Designing a minibinder against a NOT3-like protein

The target is the general negative regulator of transcription subunit 3 like protein from leotiomyceta.

Target sequence: MAARKLQQEVEKCFKKVAEGVAEFEAIYEKIEQSNNLSQKEKLEDNLKREIKKLQRMRDQIKTWAASNDIKDKGPLLEHRKLIETVRHTHNDTFIPTPAQQDGPPFGVCVLLPCPLTNTKKK

Starting binder: SIITRFIIRRIRRLIRRLRKLLREYREAGGSRESIRQIIRMIRFLRRFLRMLQSGDEGVDLERIMDRIIQIHIRVRQLRIILIRIQQ

Predicted complex (target, then binder):
Amino acid sequence: MAARKLQQEVEKCFKKVAEGVAEFEAIYEKIEQSNNLSQKEKLEDNLKREIKKLQRMRDQIKTWAASNDIKDKGPLLEHRKLIETVRHTHNDTFIPTPAQQDGPPFGVCVLLPCPLTNTKKK
Amino acid sequence: SIITRFIIRRIRRLIRRLRKLLREYREAGGSRESIRQIIRMIRFLRRFLRMLQSGDEGVDLERIMDRIIQIHIRVRQLRIILIRIQQ
């Protein structure tokens, strides 16, 4: 009985994650298309709020993943990784580094032959 | 996977934006260097798209996302340059 209720709560959370990612993508697209700085600032605030909602869901997912109450951790880890990917996208696109900087321009990047395989660690 | 589908959507939207930027740069008489950078970025993204669509679970999604983010940042810089040219 309790296990079924917990499973339903997890599935509801996954649905909310999907909705939050869709909202992130919608807001992201509006920011990229806008030419109005005031509108961009409002959209950035909305985007930050959506990221915070996703982070709270990620924290809940981490708690469930550490619990013995859920046997199949795979979907939990997949949704956590999705939220982390969304946050990584936001942090590096919309939170400018104060001195961006000294790295070579993208035009001098060489496509690396090996690195596109999934490395386990290190 | 849900992560792979998310990344594929990001890549497709970015390619579309780069193709529009390329047209705008050509119409505005933008530098050959900027045009080359845009074409190179499109080429990288199409290669990533092929890798993701192959279904290989060994693909390093975090590294692909890092490259996508670098391209987003460069697109912003190129749009600033374009606005100055159009003035």

All structures and changes in binding here are computed predictions, not measurements.

The first mutant changes binder Arg40 to Ser, Asp66 to Tyr and Gln70 to Trp. Arg40, on the second helix, grazes target Val108 and Cys109; on the third, Asp66 grazes target His88 and Gln70 has no steady partner. The mutant ranks far worse than the starting design, which remains the incumbent. It has no reliable pose, and the blame cannot be divided among the swaps.

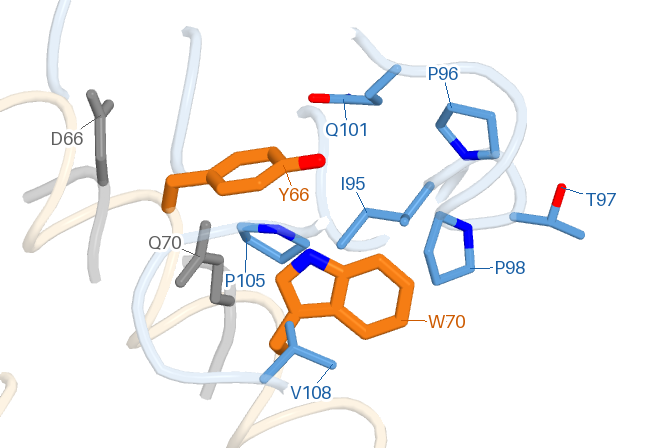
Gln70 to Trp and Asp66 to Tyr near target Pro98, Gln101 and Val108, with old side chains gray, new ones orange and target residues blue. The close-ups each come from a single predicted structure, whose polar contacts are dashed; the text follows the consensus of the predictions, so the two can differ.

Phe6 to Arg replaces a first-helix ring that lies against target Val21, Glu25, Leu82, Thr85 and Val86. The swap is predicted to be very damaging, and the model cannot place the binder with confidence. This largely hydrophobic patch probably accommodates a charge poorly.

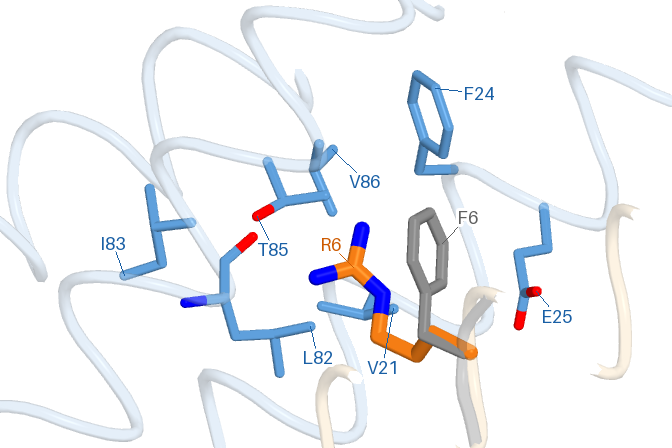
Phe6 to Arg, overlaid on the earlier pose, among target Val21, Leu82 and Val86.

Next come Arg17 to Leu and Gln37 to His. Arg17 forms a salt bridge with target Glu29 and hydrogen-bonds to the backbone of Glu32, while Gln37 brushes target Gly107. The pair is predicted to be tolerated, without displacing the incumbent. The pose shifts, Leu17 only skims Glu32 and His37 has no steady contact, so that salt bridge appears dispensable.

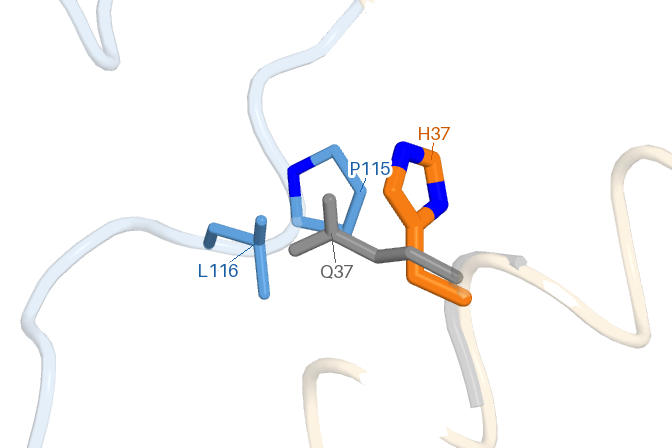
Gln37 to His near target Pro115 and Leu116, with the old binder overlaid on the new pose.

Gly58 to Ser, in a loop, accompanies Ile73 to Leu and Ile80 to Arg on the third helix. Only Ile73 reaches the target, lightly, at Asp92 and Gln100. This mutant ranks better and becomes the incumbent. Leu73 rests on target Thr93, Arg80 grazes Gln101 and Ser58 stays free. Binder His72 and Arg76 gain packing and a salt bridge, respectively, with target Glu32, though Arg10 loses its bridge to target Glu25. A better-seated third helix may explain the gain.

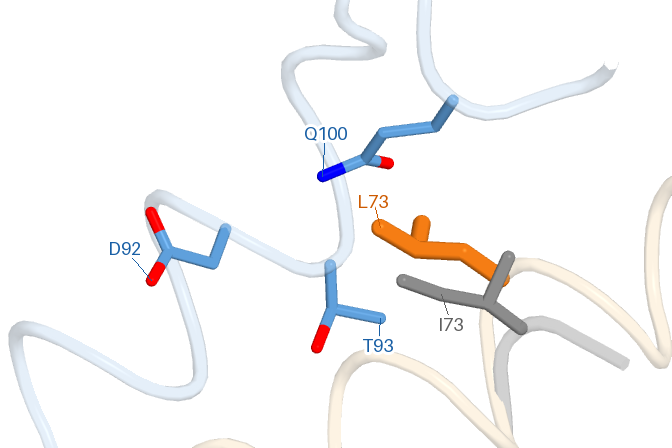
Ile73 to Leu beside target Asp92, Thr93 and Gln100.

Another mutant combines Ser1 to His, Arg17 to Asn and Arg76 to Leu. Ser1 skims target Glu78, Arg17 pairs with Glu29, and Arg76 bridges to Glu32, bonds to the Thr93 backbone and leans on Phe94. The modelled interaction gets much weaker, with no dependable pose. Since Arg17 was replaceable earlier, losing Arg76 is a plausible cause.

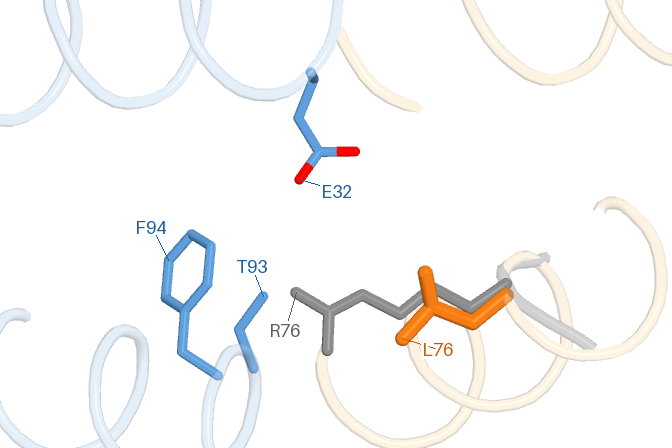
Arg76 to Leu, overlaid on the earlier pose, near target Glu32, Thr93 and Phe94.

Phe44 to Ile and Met65 to Asn alter the second and third helices. Phe44 has no steady target contact, and Met65 lies on target Thr85 and Thr89. Together they are predicted to be highly advantageous, and both are carried forward. Ile44 meets target Leu111, Asn65 hydrogen-bonds to Thr89, and binder Asp66 gains a bond to target His88. The added nonpolar contact, the polar pairing or both could be responsible.

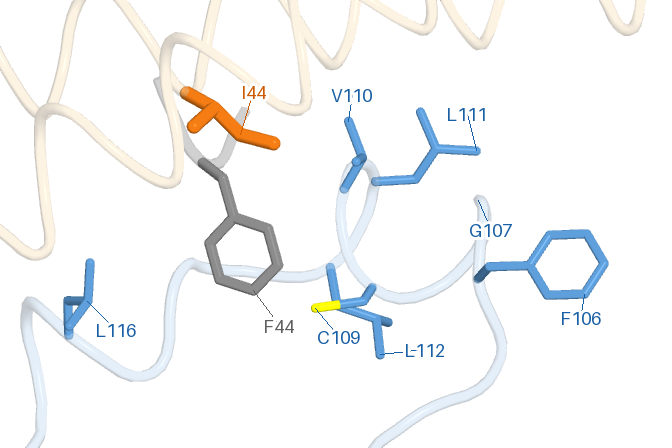
Phe44 to Ile beside target Val110, Leu111 and Leu112.

Arg10 to Ala trims a side chain that now only brushes target Tyr28 and Thr89. The ranking hardly moves, and the swap is not kept. In a shifted pose, Ala10 grazes target Thr85 and Thr89, and binder Arg13 gains a salt bridge to target Glu29. Arg10 seems to contribute little.

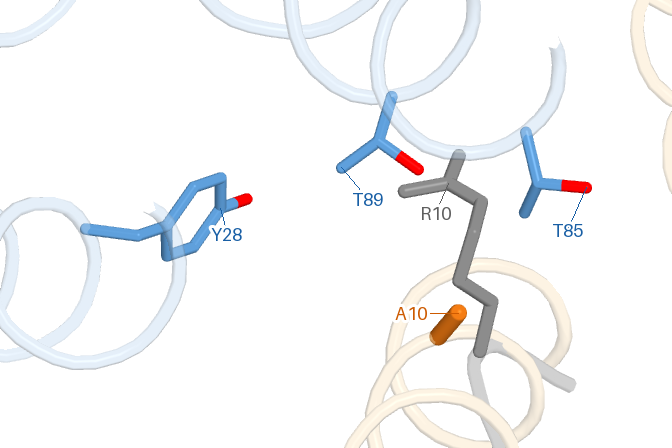
Arg10 to Ala near target Tyr28, Thr85 and Thr89.

Asn65 to Thr and Arg76 to Gln change the residues bonded to target Thr89 and to Glu32 and Thr93, respectively. The mutant ranks far below the incumbent. Both new side chains make only glancing contacts, and binder Ile44 leaves target Leu111. They are probably too short to keep the old bonds, and glutamine also lacks the charge.

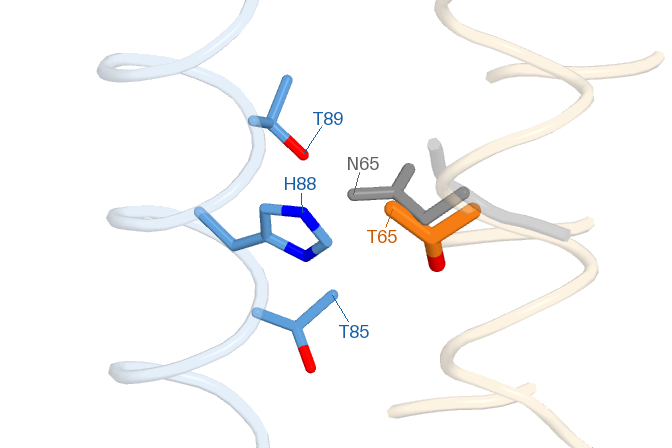
Asn65 to Thr near target Thr85, His88 and Thr89.

Asp56 to Glu, at a loop position without steady contacts, comes with Arg67 to Leu. Arg67 hydrogen-bonds to the target backbone at Cys109 and Leu112 and lies along Cys114 and Leu116. The modelled interaction is about unchanged, so the incumbent stays. Leu67 merely grazes target Val110, Pro113 and Leu116, suggesting that those backbone bonds are optional.

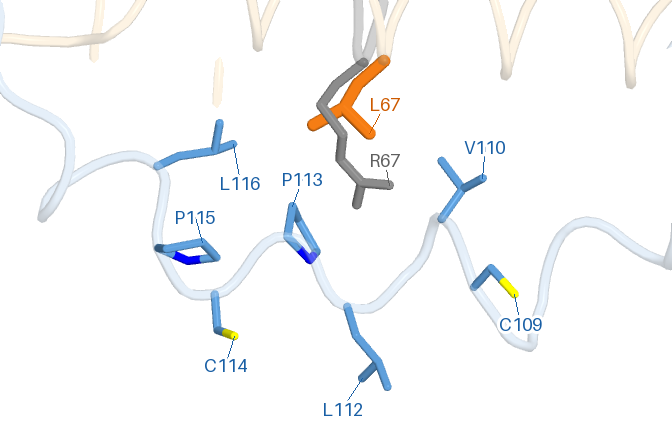
Arg67 to Leu against the target stretch from Cys109 to Leu116.

The next swaps are Ile3 to Val, Arg40 to Met and Ile69 to Val. Ile3 sits on target Lys81 and Leu82, Arg40 on Leu111, with a bond to its backbone, and Ile69 on Asp92. All three together are predicted to be tolerated, but are not adopted. Each replacement keeps its packing partners, which may be why the lost hydrogen bond matters little.

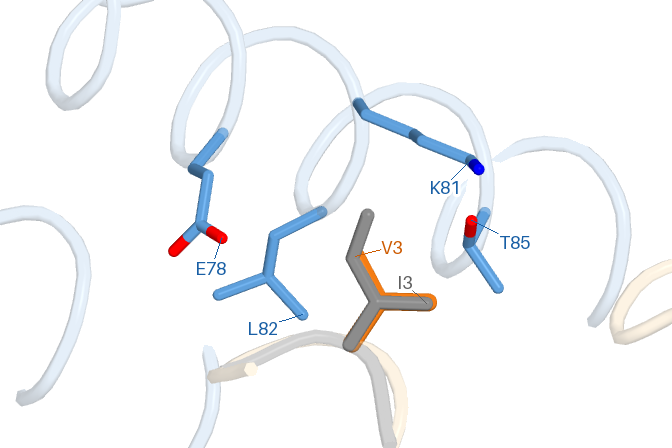
Ile3 to Val beside target Lys81 and Leu82.

Arg9 to Ala, Ile71 to Leu and Arg76 to Lys are tried together. Arg9 pairs with target Glu25, Ile71 skims Val110, and Arg76 holds Glu32 and Thr93. The combination is predicted to be severely damaging. Leu71 settles on Val110, but Ala9 loses contact and Lys76 scarcely reaches Glu32. Either lost salt bridge could matter, and charge alone does not reproduce the bonds of Arg76.

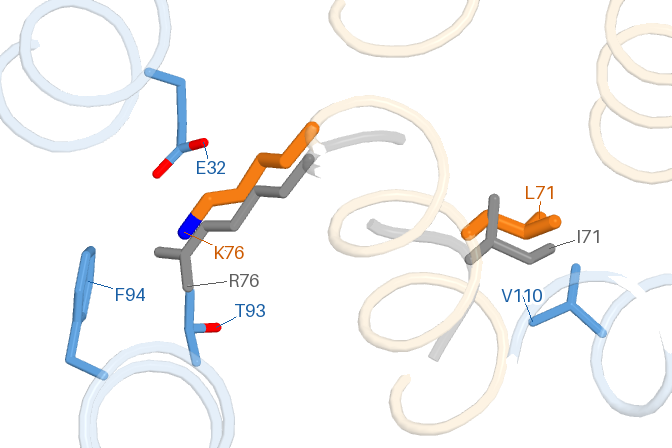
Arg76 to Lys and Ile71 to Leu near target Glu32, Thr93 and Val110.

Gln37 to Met changes a second-helix residue resting on target Leu111. It ranks level with the incumbent and is set aside. Met37 lies against target Gly107 instead, apparently an even trade.

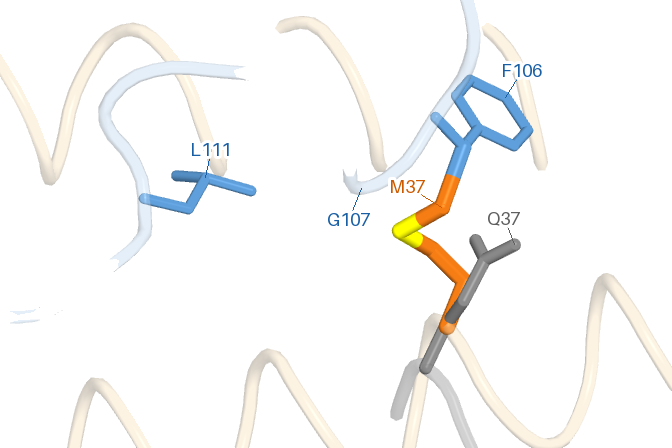
Gln37 to Met near target Phe106, Gly107 and Leu111.

Arg67 to Ser, Ile69 to Val and Leu73 to Phe all fall on the third helix. Arg67 holds the target loop around Leu112, Ile69 touches Asp92, and Leu73 brushes Asp92 and Thr93. The modelled interaction weakens sharply. Ser67 loses contact, Val69 stays on Asp92 and Phe73 meets target Gln100. The pose shifts, breaking the hydrogen bonds of binder Asn65 and Asp66. Val69 was tolerated before, so the small serine or bulky phenylalanine is the likelier cause.

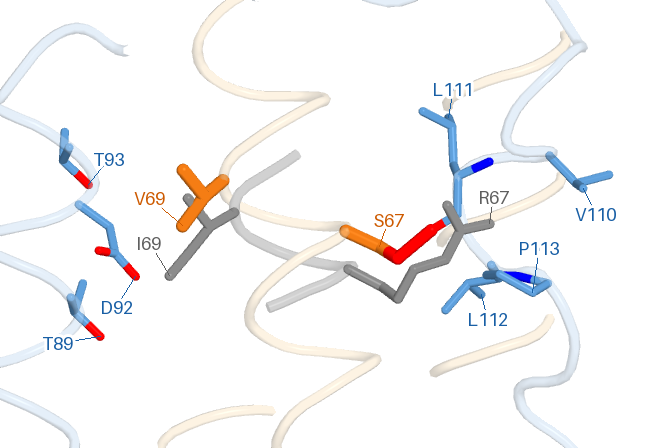
Arg67 to Ser and Ile69 to Val near target Asp92, Val110 and Leu112.

Ser1 to Val alters the binder's first residue, which lightly touches target Glu78. The mutant ranks worse. Val1 gains a backbone hydrogen bond to Glu78, so the contacts do not explain the decline.

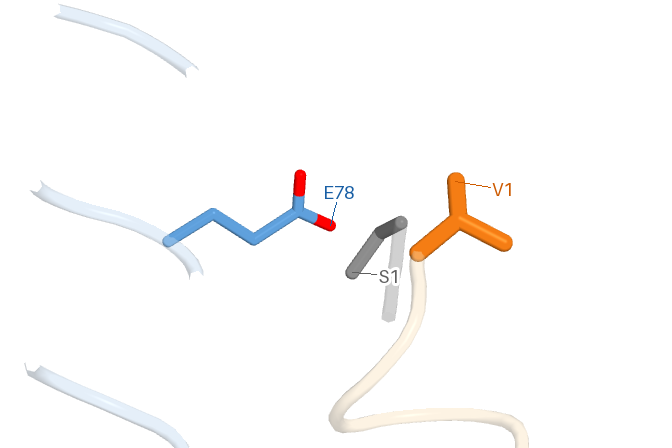
Ser1 to Val beside target Glu78.

Arg10 to Met returns to the position grazing target Tyr28 and Thr89. The modelled interaction gets stronger, making this the incumbent. Met10 packs against Tyr28, and binder Ile69 gains contact with target Thr89. As alanine made no difference, the benefit probably comes from a long nonpolar chain reaching the ring, rather than from removing the charge.

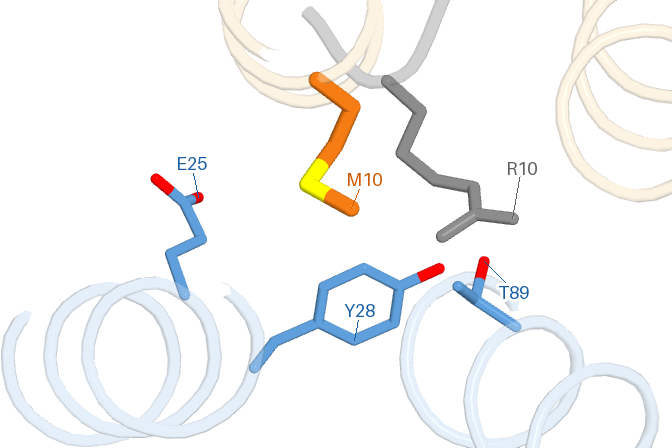
Arg10 to Met near target Glu25, Tyr28 and Thr89.

Ile2 to Leu, Ile3 to Val and His72 to Thr follow. Ile2 lies on target Glu78, His79 and Leu82, Ile3 on Lys81 and Leu82, and His72 bonds to Tyr28 and touches Glu32. The set is predicted to be advantageous and is kept. Leu2 preserves the old contacts, Val3 adds target Thr85, and Thr72 gives up the hydrogen bond. Binder Asp60 and Arg67 gain contacts with target Thr117 and Val110, respectively. The overall fit may improve, but no single swap can be credited.

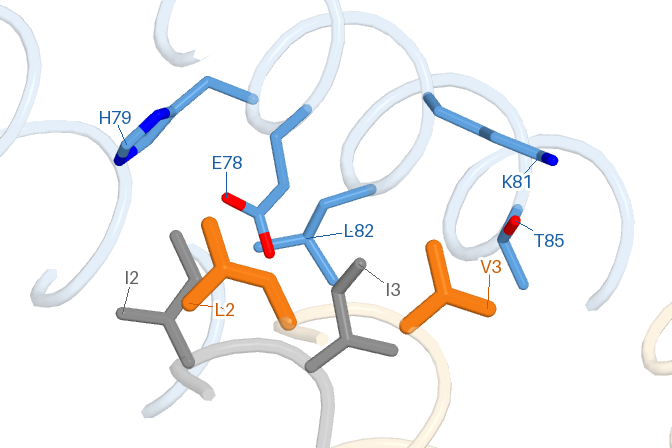
Ile2 to Leu and Ile3 to Val against target Glu78, Lys81, Leu82 and Thr85.

Phe48 to Met, Glu57 to Ile and Arg63 to Lys are next. Phe48 rests on target Leu116, Glu57 has no steady partner, and Arg63 bonds to the backbone of target Pro115. The ranking is essentially the same, and the incumbent stands. Met48 still covers Leu116 and Lys63 bonds to target Thr119 instead, so this region seems adaptable.

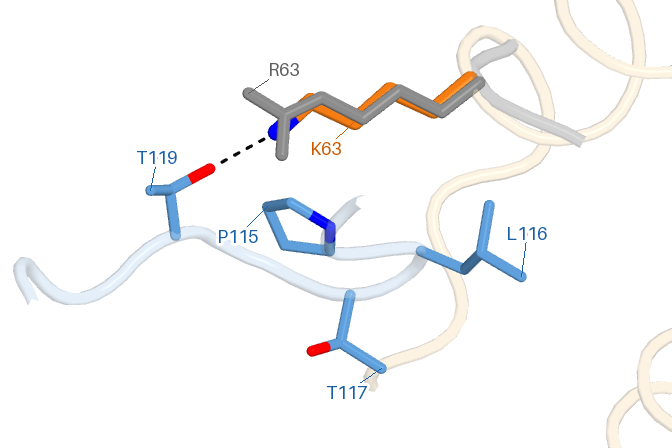
Arg63 to Lys near target Pro115 and Thr119.

Phe6 to Asn is combined with Met41 to Tyr and Arg67 to Ile. Phe6 covers the patch around target Val21 and Leu82, Met41 touches Phe106, and Arg67 holds Val110 and Cys114. The mutant ranks far worse and yields no trustworthy pose. A polar residue at position 6 is again suspect, though the other swaps may contribute.

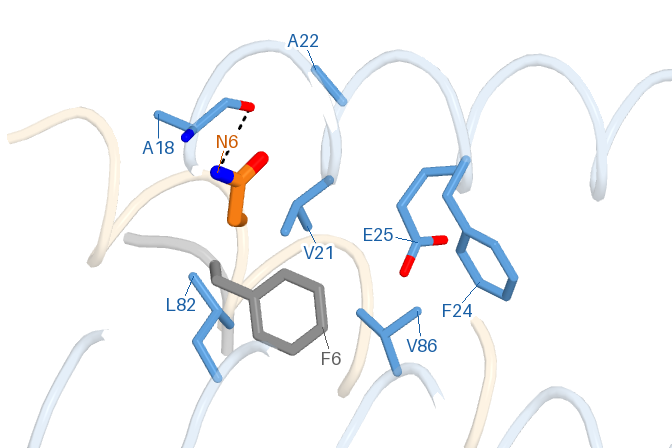
Phe6 to Asn among target Val21, Leu82 and Val86.

The best design ranks far better than the start and has a confidently predicted interface. It carries Leu2, Val3, Met10, Ile44, Ser58, Asn65, Thr72, Leu73 and Arg80.

Final binder: SLVTRFIIRMIRRLIRRLRKLLREYREAGGSRESIRQIIRMIRILRRFLRMLQSGDESVDLERINDRIIQITLRVRQLRRILIRIQQ

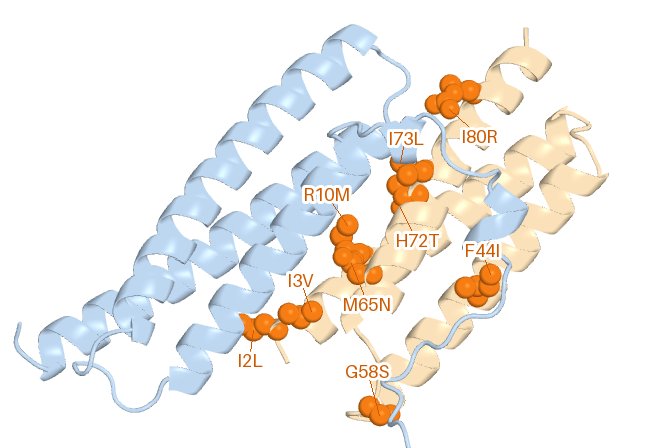
The final complex, with the target pale blue, the binder pale orange and changed side chains as orange spheres.

On the binder's first helix, the predictions favor nonpolar side chains: Phe6 on target Val21, Leu82 and Val86, aliphatic residues at 2 and 3 beside Leu82, and Met10 on Tyr28. Alongside them, binder Arg9 and Arg13 pair with target Glu25. On the third helix they favor Arg76 linking target Glu32 and Thr93, and Asn65 and Asp66 bonding to target Thr89 and His88, although these were changed only in combinations. Contacts with the target from Phe106 onward are more forgiving, with binder positions 37, 40, 48 and 63 accepting methionine or lysine in the mutants tried, and 67 accepting leucine.

The predictions argue against a charged or polar residue at binder position 6, valine at 1 and, less certainly, any replacement of Arg76, even by lysine.